# Fitting a helical minibinder to a HicA-like toxin

The starting design is a 71-residue helical minibinder that lies across the strands and loops of a HicA-like toxin from Actinomycetes. The target sequence may represent just one domain.

Target: MNSDIADIVKWARSQEWTVVDDSKGYTRFYNPQGEYITNYPATPSRPNRRMADLKTALKKAGLPWPAPSRKEQRAQRKKGDAK

Starting design: PSDAEIERTAEFDRLFRAFYQVNRDYERWHDAGMGDPAAGADPKRRFAALKARYSPRQLRLAFRRYLAENQ

Co-folded model of the target and the binder:
Amino acid sequence: MNSDIADIVKWARSQEWTVVDDSKGYTRFYNPQGEYITNYPATPSRPNRRMADLKTALKKAGLPWPAPSRKEQRAQRKKGDAK
Amino acid sequence: PSDAEIERTAEFDRLFRAFYQVNRDYERWHDAGMGDPAAGADPKRRFAALKARYSPRQLRLAFRRYLAENQ
């Protein structure tokens, strides 16, 4: 597994996704229903773009990303209170 | 019913065959260099049909078997 995706893999597994490294060097993402969604190569030619594409694919498939932080939850409260 | 009882049904055999083919087709499509997410509409449609017909528990059991057979 490429170390650049370690955080998103940990988060995906916490959300009941299954993440598997295969013998060809791909990391494969399956949603909680077992649907194949996307992969990430061990050696991406354009790491930043590939990371953005991965995040977009996972988010469209229903993985909440980025994970809501305590700061984001407090910001939502302030927005409601400002009225 | 138990997981084992579900897995013994002819209905489950049909589910697993379709489940296996959809995921395998999508994985092979990516591996062949057709990794364009927009072009993956057929496997997504086929998986949506499985979700509409079968329960989440049935799909989880099919996926567990899929992983065991693809290791």

All structures and effects on binding described here are computed, not measured.

The binder's helix 2 runs along target G34 to I37 and reaches target R28 and Y30. Helix 3 sets F47 against the target's Q33–E35 loop, while helix 4 brings F63 and Y66 to target Y30. Each design modifies the running best, and its substitutions carry forward only if it ranks better.

## Around the target's Q33–Y36 loop

What do F19L and F47K do together? Binder F19 in helix 2 touches target G34, and F47 covers target Q33 through E35.

Result: The design ranks worse. L19 makes no lasting contact, K47 only grazes the loop, and binder N23 loses its hydrogen bonds to the target backbone. Lost aromatic packing may be responsible, from either position.

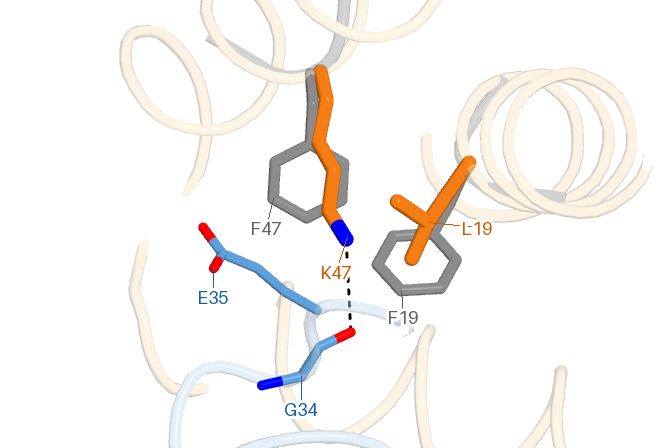
F47K and F19L near target G34 and E35, with the old binder overlaid on the new pose; old side chains are gray, new ones orange and target residues blue. Each close-up shows one of several predicted models, with close polar atoms joined by dashes; the text counts only contacts that most of the models share.

What about F47T alone, replacing that same ring over target Q33 through E35?

Result: The calculation strongly disfavors it, and the binder has no reliable placement. Threonine is probably too short to cover a loop whose glycine leaves the backbone exposed.

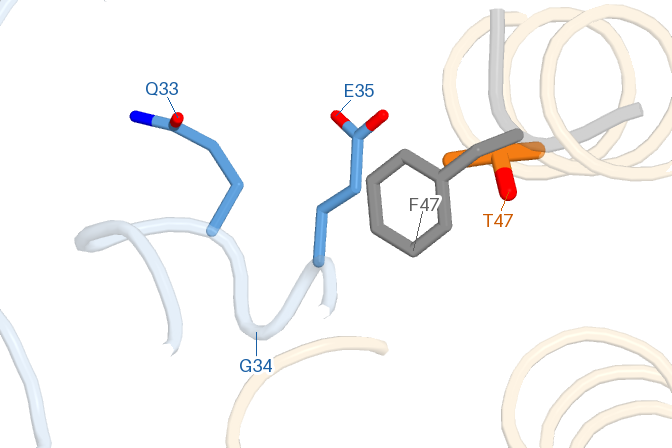
F47T with target Q33, G34 and E35.

How does Y26Q fare? This helix 2 tyrosine leans against target Y36 and I37.

Result: The modelled interface improves, and Y26Q joins the running best. Glutamine still meets target Y36 but no longer I37, which does not explain the gain.

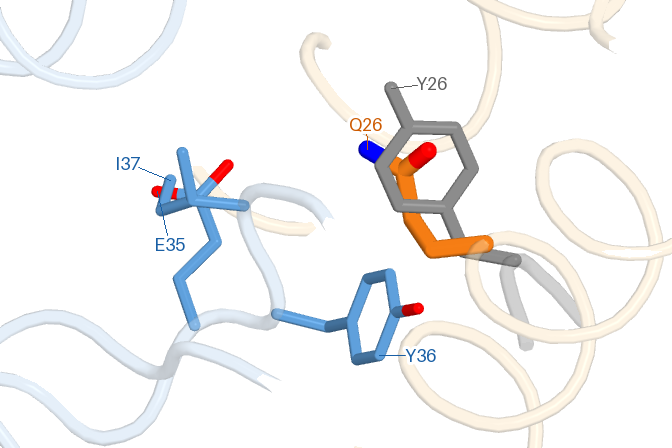
Y26Q beside target E35, Y36 and I37.

What follows from E27D with F47Y? Binder E27 in helix 2 touches target R28 and Y36 and hydrogen-bonds to target Y30, while F47 covers the loop.

Result: Predicted affinity falls. D27 forms a salt bridge with target R28 and Y47 hydrogen-bonds to the target Q33 backbone, but the binder shifts and its N23 loses hold of the target backbone. That loss may outweigh the new bonds.

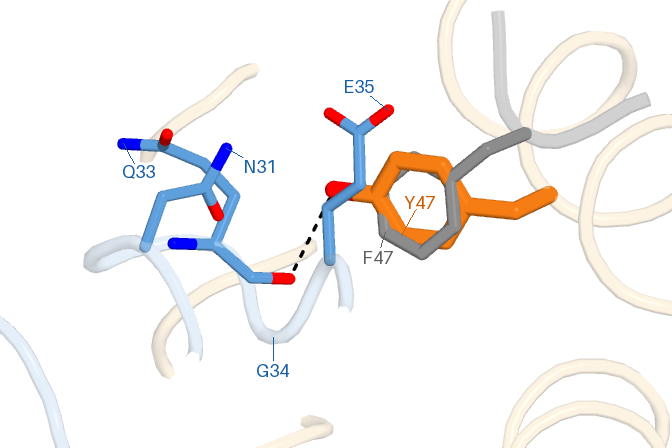
F47Y with target N31, Q33, G34 and E35.

## The rim of the interface

Does Y20D matter, at a helix 2 position with no lasting target contact?

Result: The ranking is essentially unchanged, so Y20 stays. Aspartate makes no lasting contact either, which probably explains the indifference.

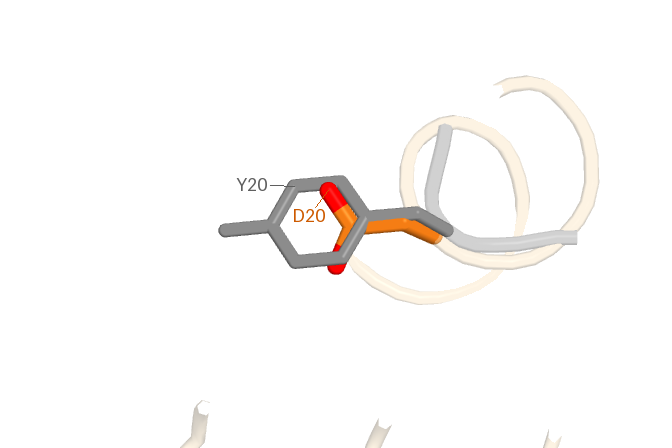
Y20D, with no target residue near enough to show.

And L59M, where a helix 4 leucine just brushes target Q33?

Result: The design ranks about level and is not kept. Methionine loses that faint contact, which apparently contributes little in this pose.

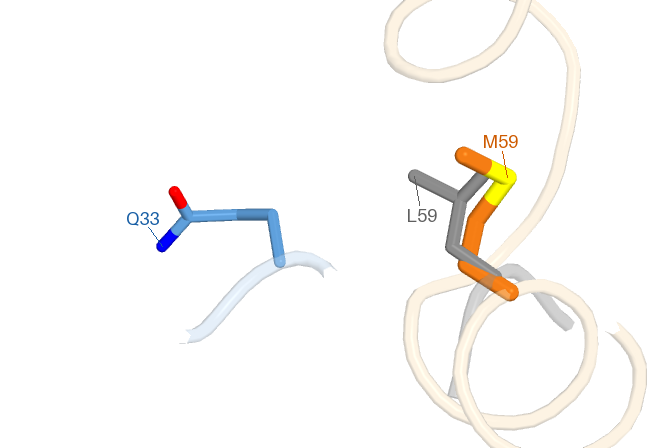
L59M near target Q33.

## Helix 2 and its neighbors

What happens with H30Y and Y66V? Binder H30 rests against target Y36 and hydrogen-bonds to the target I37 backbone; binder Y66 meets target Y30.

Result: The modelled interface deteriorates sharply. The new tyrosine touches target Y36 and T38 without the backbone bond, and V66 loses contact with the target. Either loss could be costly.

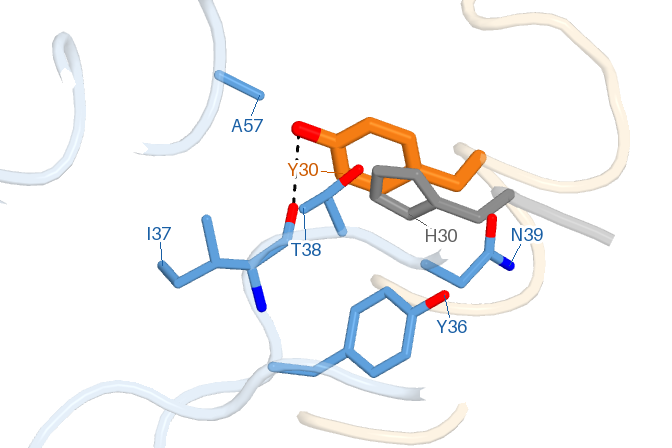
H30Y among target Y36, I37, T38 and N39.

What does F19Y do by adding a hydroxyl to the ring against target G34?

Result: It is disfavored by the calculation. Y19 hydrogen-bonds to the target G34 backbone, but binder E27 and K51 lose packing against target R28 and Q33, respectively. The bond may not repay the cost of accommodating a polar group.

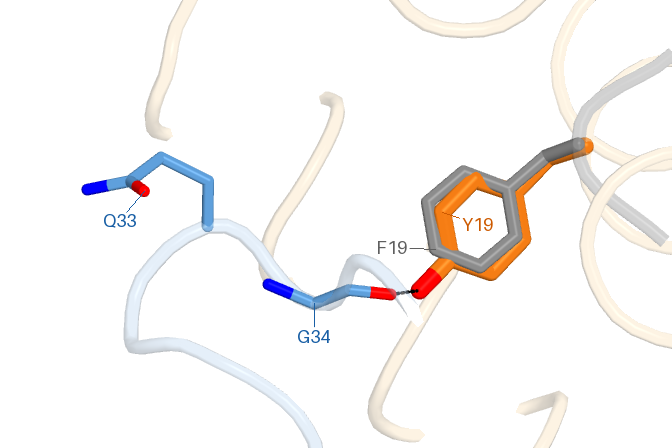
F19Y beside target Q33 and G34.

How about N23I with F47H? Binder N23 hydrogen-bonds to the backbone of target G34 and Y36, along the loop that F47 covers.

Result: Predicted affinity falls steeply. I23 cannot make those side-chain bonds and only skims the target, while H47 retains just target E35. Loosening both holds on the loop is a likely cause.

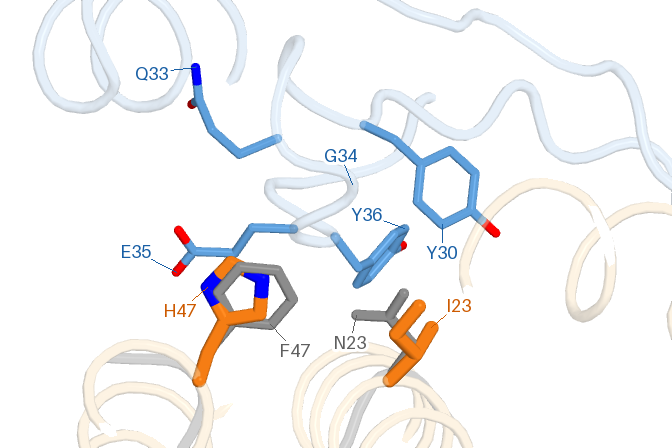
N23I and F47H with target Y30 and Q33 through Y36.

What comes of pairing F19V with Y66F? The existing rings touch target G34 and Y30, respectively.

Result: This design ranks better, and both substitutions carry forward. V19 has no lasting contact, F66 stays against target Y30, and binder N23 now meets that tyrosine too. A smaller residue at 19 may let helix 2 settle, though this design alone cannot assign credit.

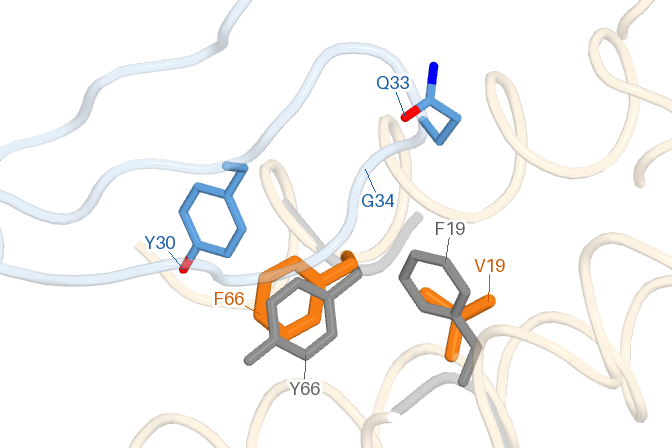
Y66F and F19V with target Y30, Q33 and G34.

What is the effect of A10P and D31E, both in helix 2? A10 has no lasting target contact, whereas D31 forms salt bridges with target K24 and R28.

Result: The modelled interface deteriorates. E31 keeps the bridge to target K24, loses R28 and approaches the negative charge of target D22. Repulsion could be the cause, as could proline disturbing the helix.

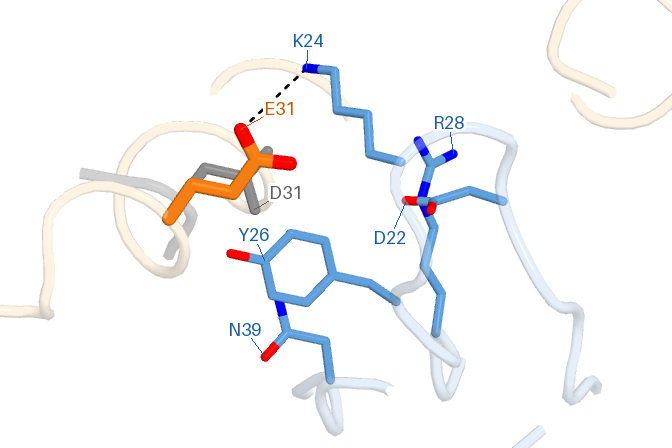
D31E among target D22, K24, Y26, R28 and N39.

What if F66Y restores the hydroxyl on the ring facing target Y30?

Result: Predicted affinity holds about steady, and F66 stays. Either ring reaches target Y30, so the hydroxyl seems unimportant. This points to F19V as the likely source of the earlier gain.

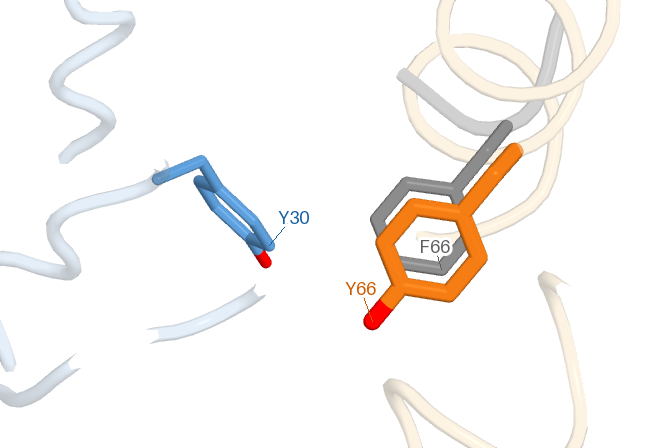
F66Y against target Y30.

How do E7M and D31A fare? Binder E7 in helix 1 makes no lasting target contact; D31 pairs with target K24 and R28.

Result: The pair ranks worse. M7 stays out of contact, and A31 offers only a backbone hydrogen bond to target K24. The pose shifts and binder N23 loses its bonds to the loop, suggesting that the aspartate helps hold this arrangement.

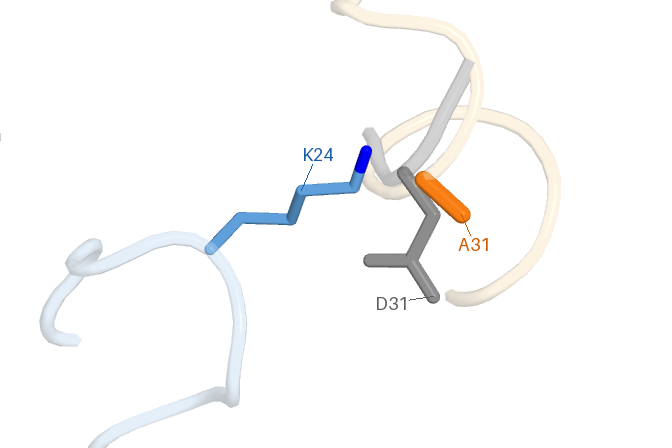
D31A near target K24, with the old binder overlaid on the new pose.

What happens when N23M and H30F make two polar positions hydrophobic? N23 hydrogen-bonds to the backbone of target G34 and Y36, and H30 to that of target I37. They also touch target Y30 and Y36, respectively.

Result: Predicted affinity rises, and both enter the running best. In a shifted pose, M23 lies against target G34 and F30 against target R28 and Y36. Binder W29 and M34 now reach target Y36 and Y26, respectively. Broader packing plausibly outweighs the lost hydrogen bonds, but neither substitution is tested alone.

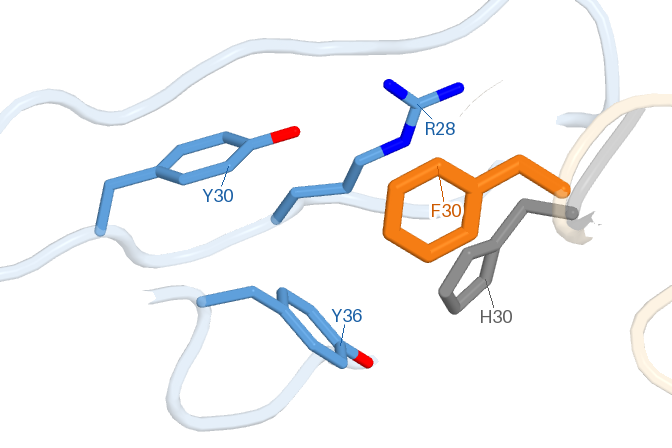
H30F with target R28, Y30 and Y36, with the old binder overlaid on the new pose.

## Helices 3 and 4

What does F63L do? This helix 4 ring contacts target T18, Y30, Q33 and G34.

Result: The design ranks far worse, and its position on the target becomes uncertain. Leucine is hydrophobic too, but probably lacks the broad, flat surface needed to span strands and loop.

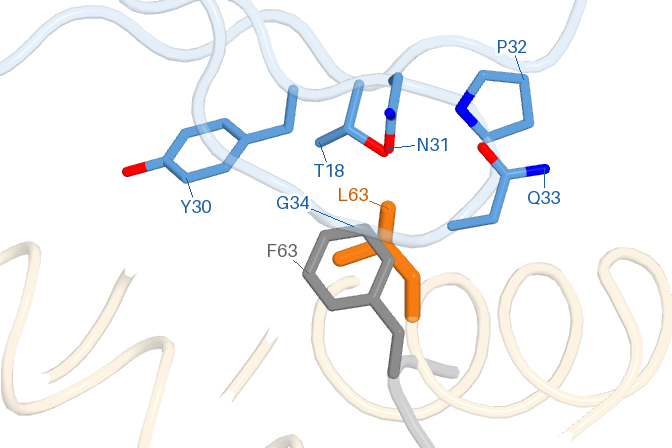
F63L with target T18 and Y30 through G34.

And R64I next door, where the arginine has no lasting target contact?

Result: The calculation disfavors it. I64 also stays out of contact, while binder R60 gains a salt bridge to target E16 and a hydrogen bond to the target P32 backbone. These contacts do not explain the decline.

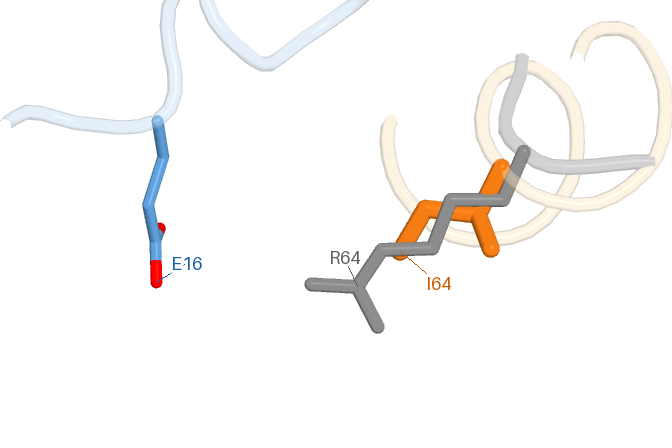
R64I with target E16.

What about F47Y with K51Q in helix 3? F47 now covers target G34 and E35, and K51 lies against that glutamate in a salt bridge.

Result: The modelled interface deteriorates. Y47 keeps the packing and hydrogen-bonds to the target Q33 backbone, while Q51 makes only a hydrogen bond to target E35. The lost charge pair may matter, though the tyrosine could also contribute.

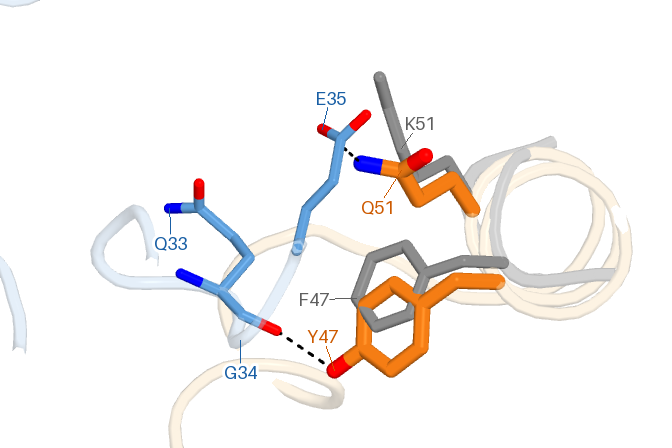
F47Y and K51Q beside target Q33, G34 and E35.

## The whole interface

The overall best design carries F19V, N23M, Y26Q, H30F and Y66F. It ranks far better than the start, and its interface is predicted with confidence.

Final design: PSDAEIERTAEFDRLFRAVYQVMRDQERWFDAGMGDPAAGADPKRRFAALKARYSPRQLRLAFRRFLAENQ

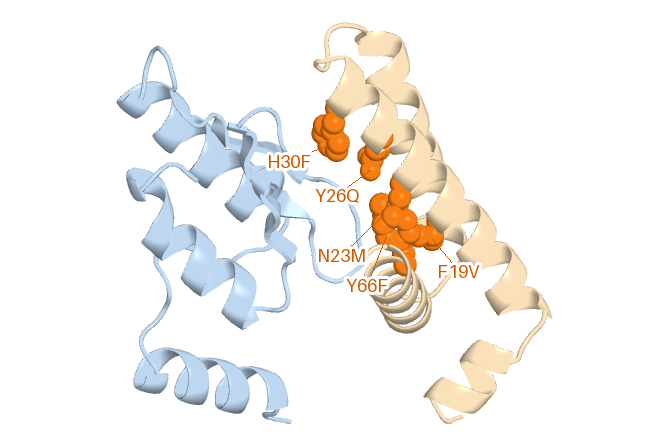
The final complex, with the target pale blue, the binder pale orange and side chains that differ from the start as orange spheres.

The predictions favor phenylalanine at binder positions 47 and 63, covering the target's G34 loop and the adjacent strands. Threonine at 47 and leucine at 63 are each strongly disfavored. Tyrosine, histidine and lysine at 47 appear only in worse-ranking designs, though always with another substitution. At 66, either phenylalanine or tyrosine suits target Y30.

Along helix 2, the calculation prefers glutamine to tyrosine at 26, probably valine at 19, and the hydrophobic pair M23 and F30, supported by W29 and M34. Complementary charges flank this packing: binder E27 meets target R28, and binder K51 meets target E35. Aspartate remains the best-supported choice at 31, although its replacements are never isolated.

The predictions argue against shrinking the rings at 47 and 63, against isoleucine at 64, and against adding a hydrogen bond at the expense of neighboring packing, as tyrosine at 19 appears to do.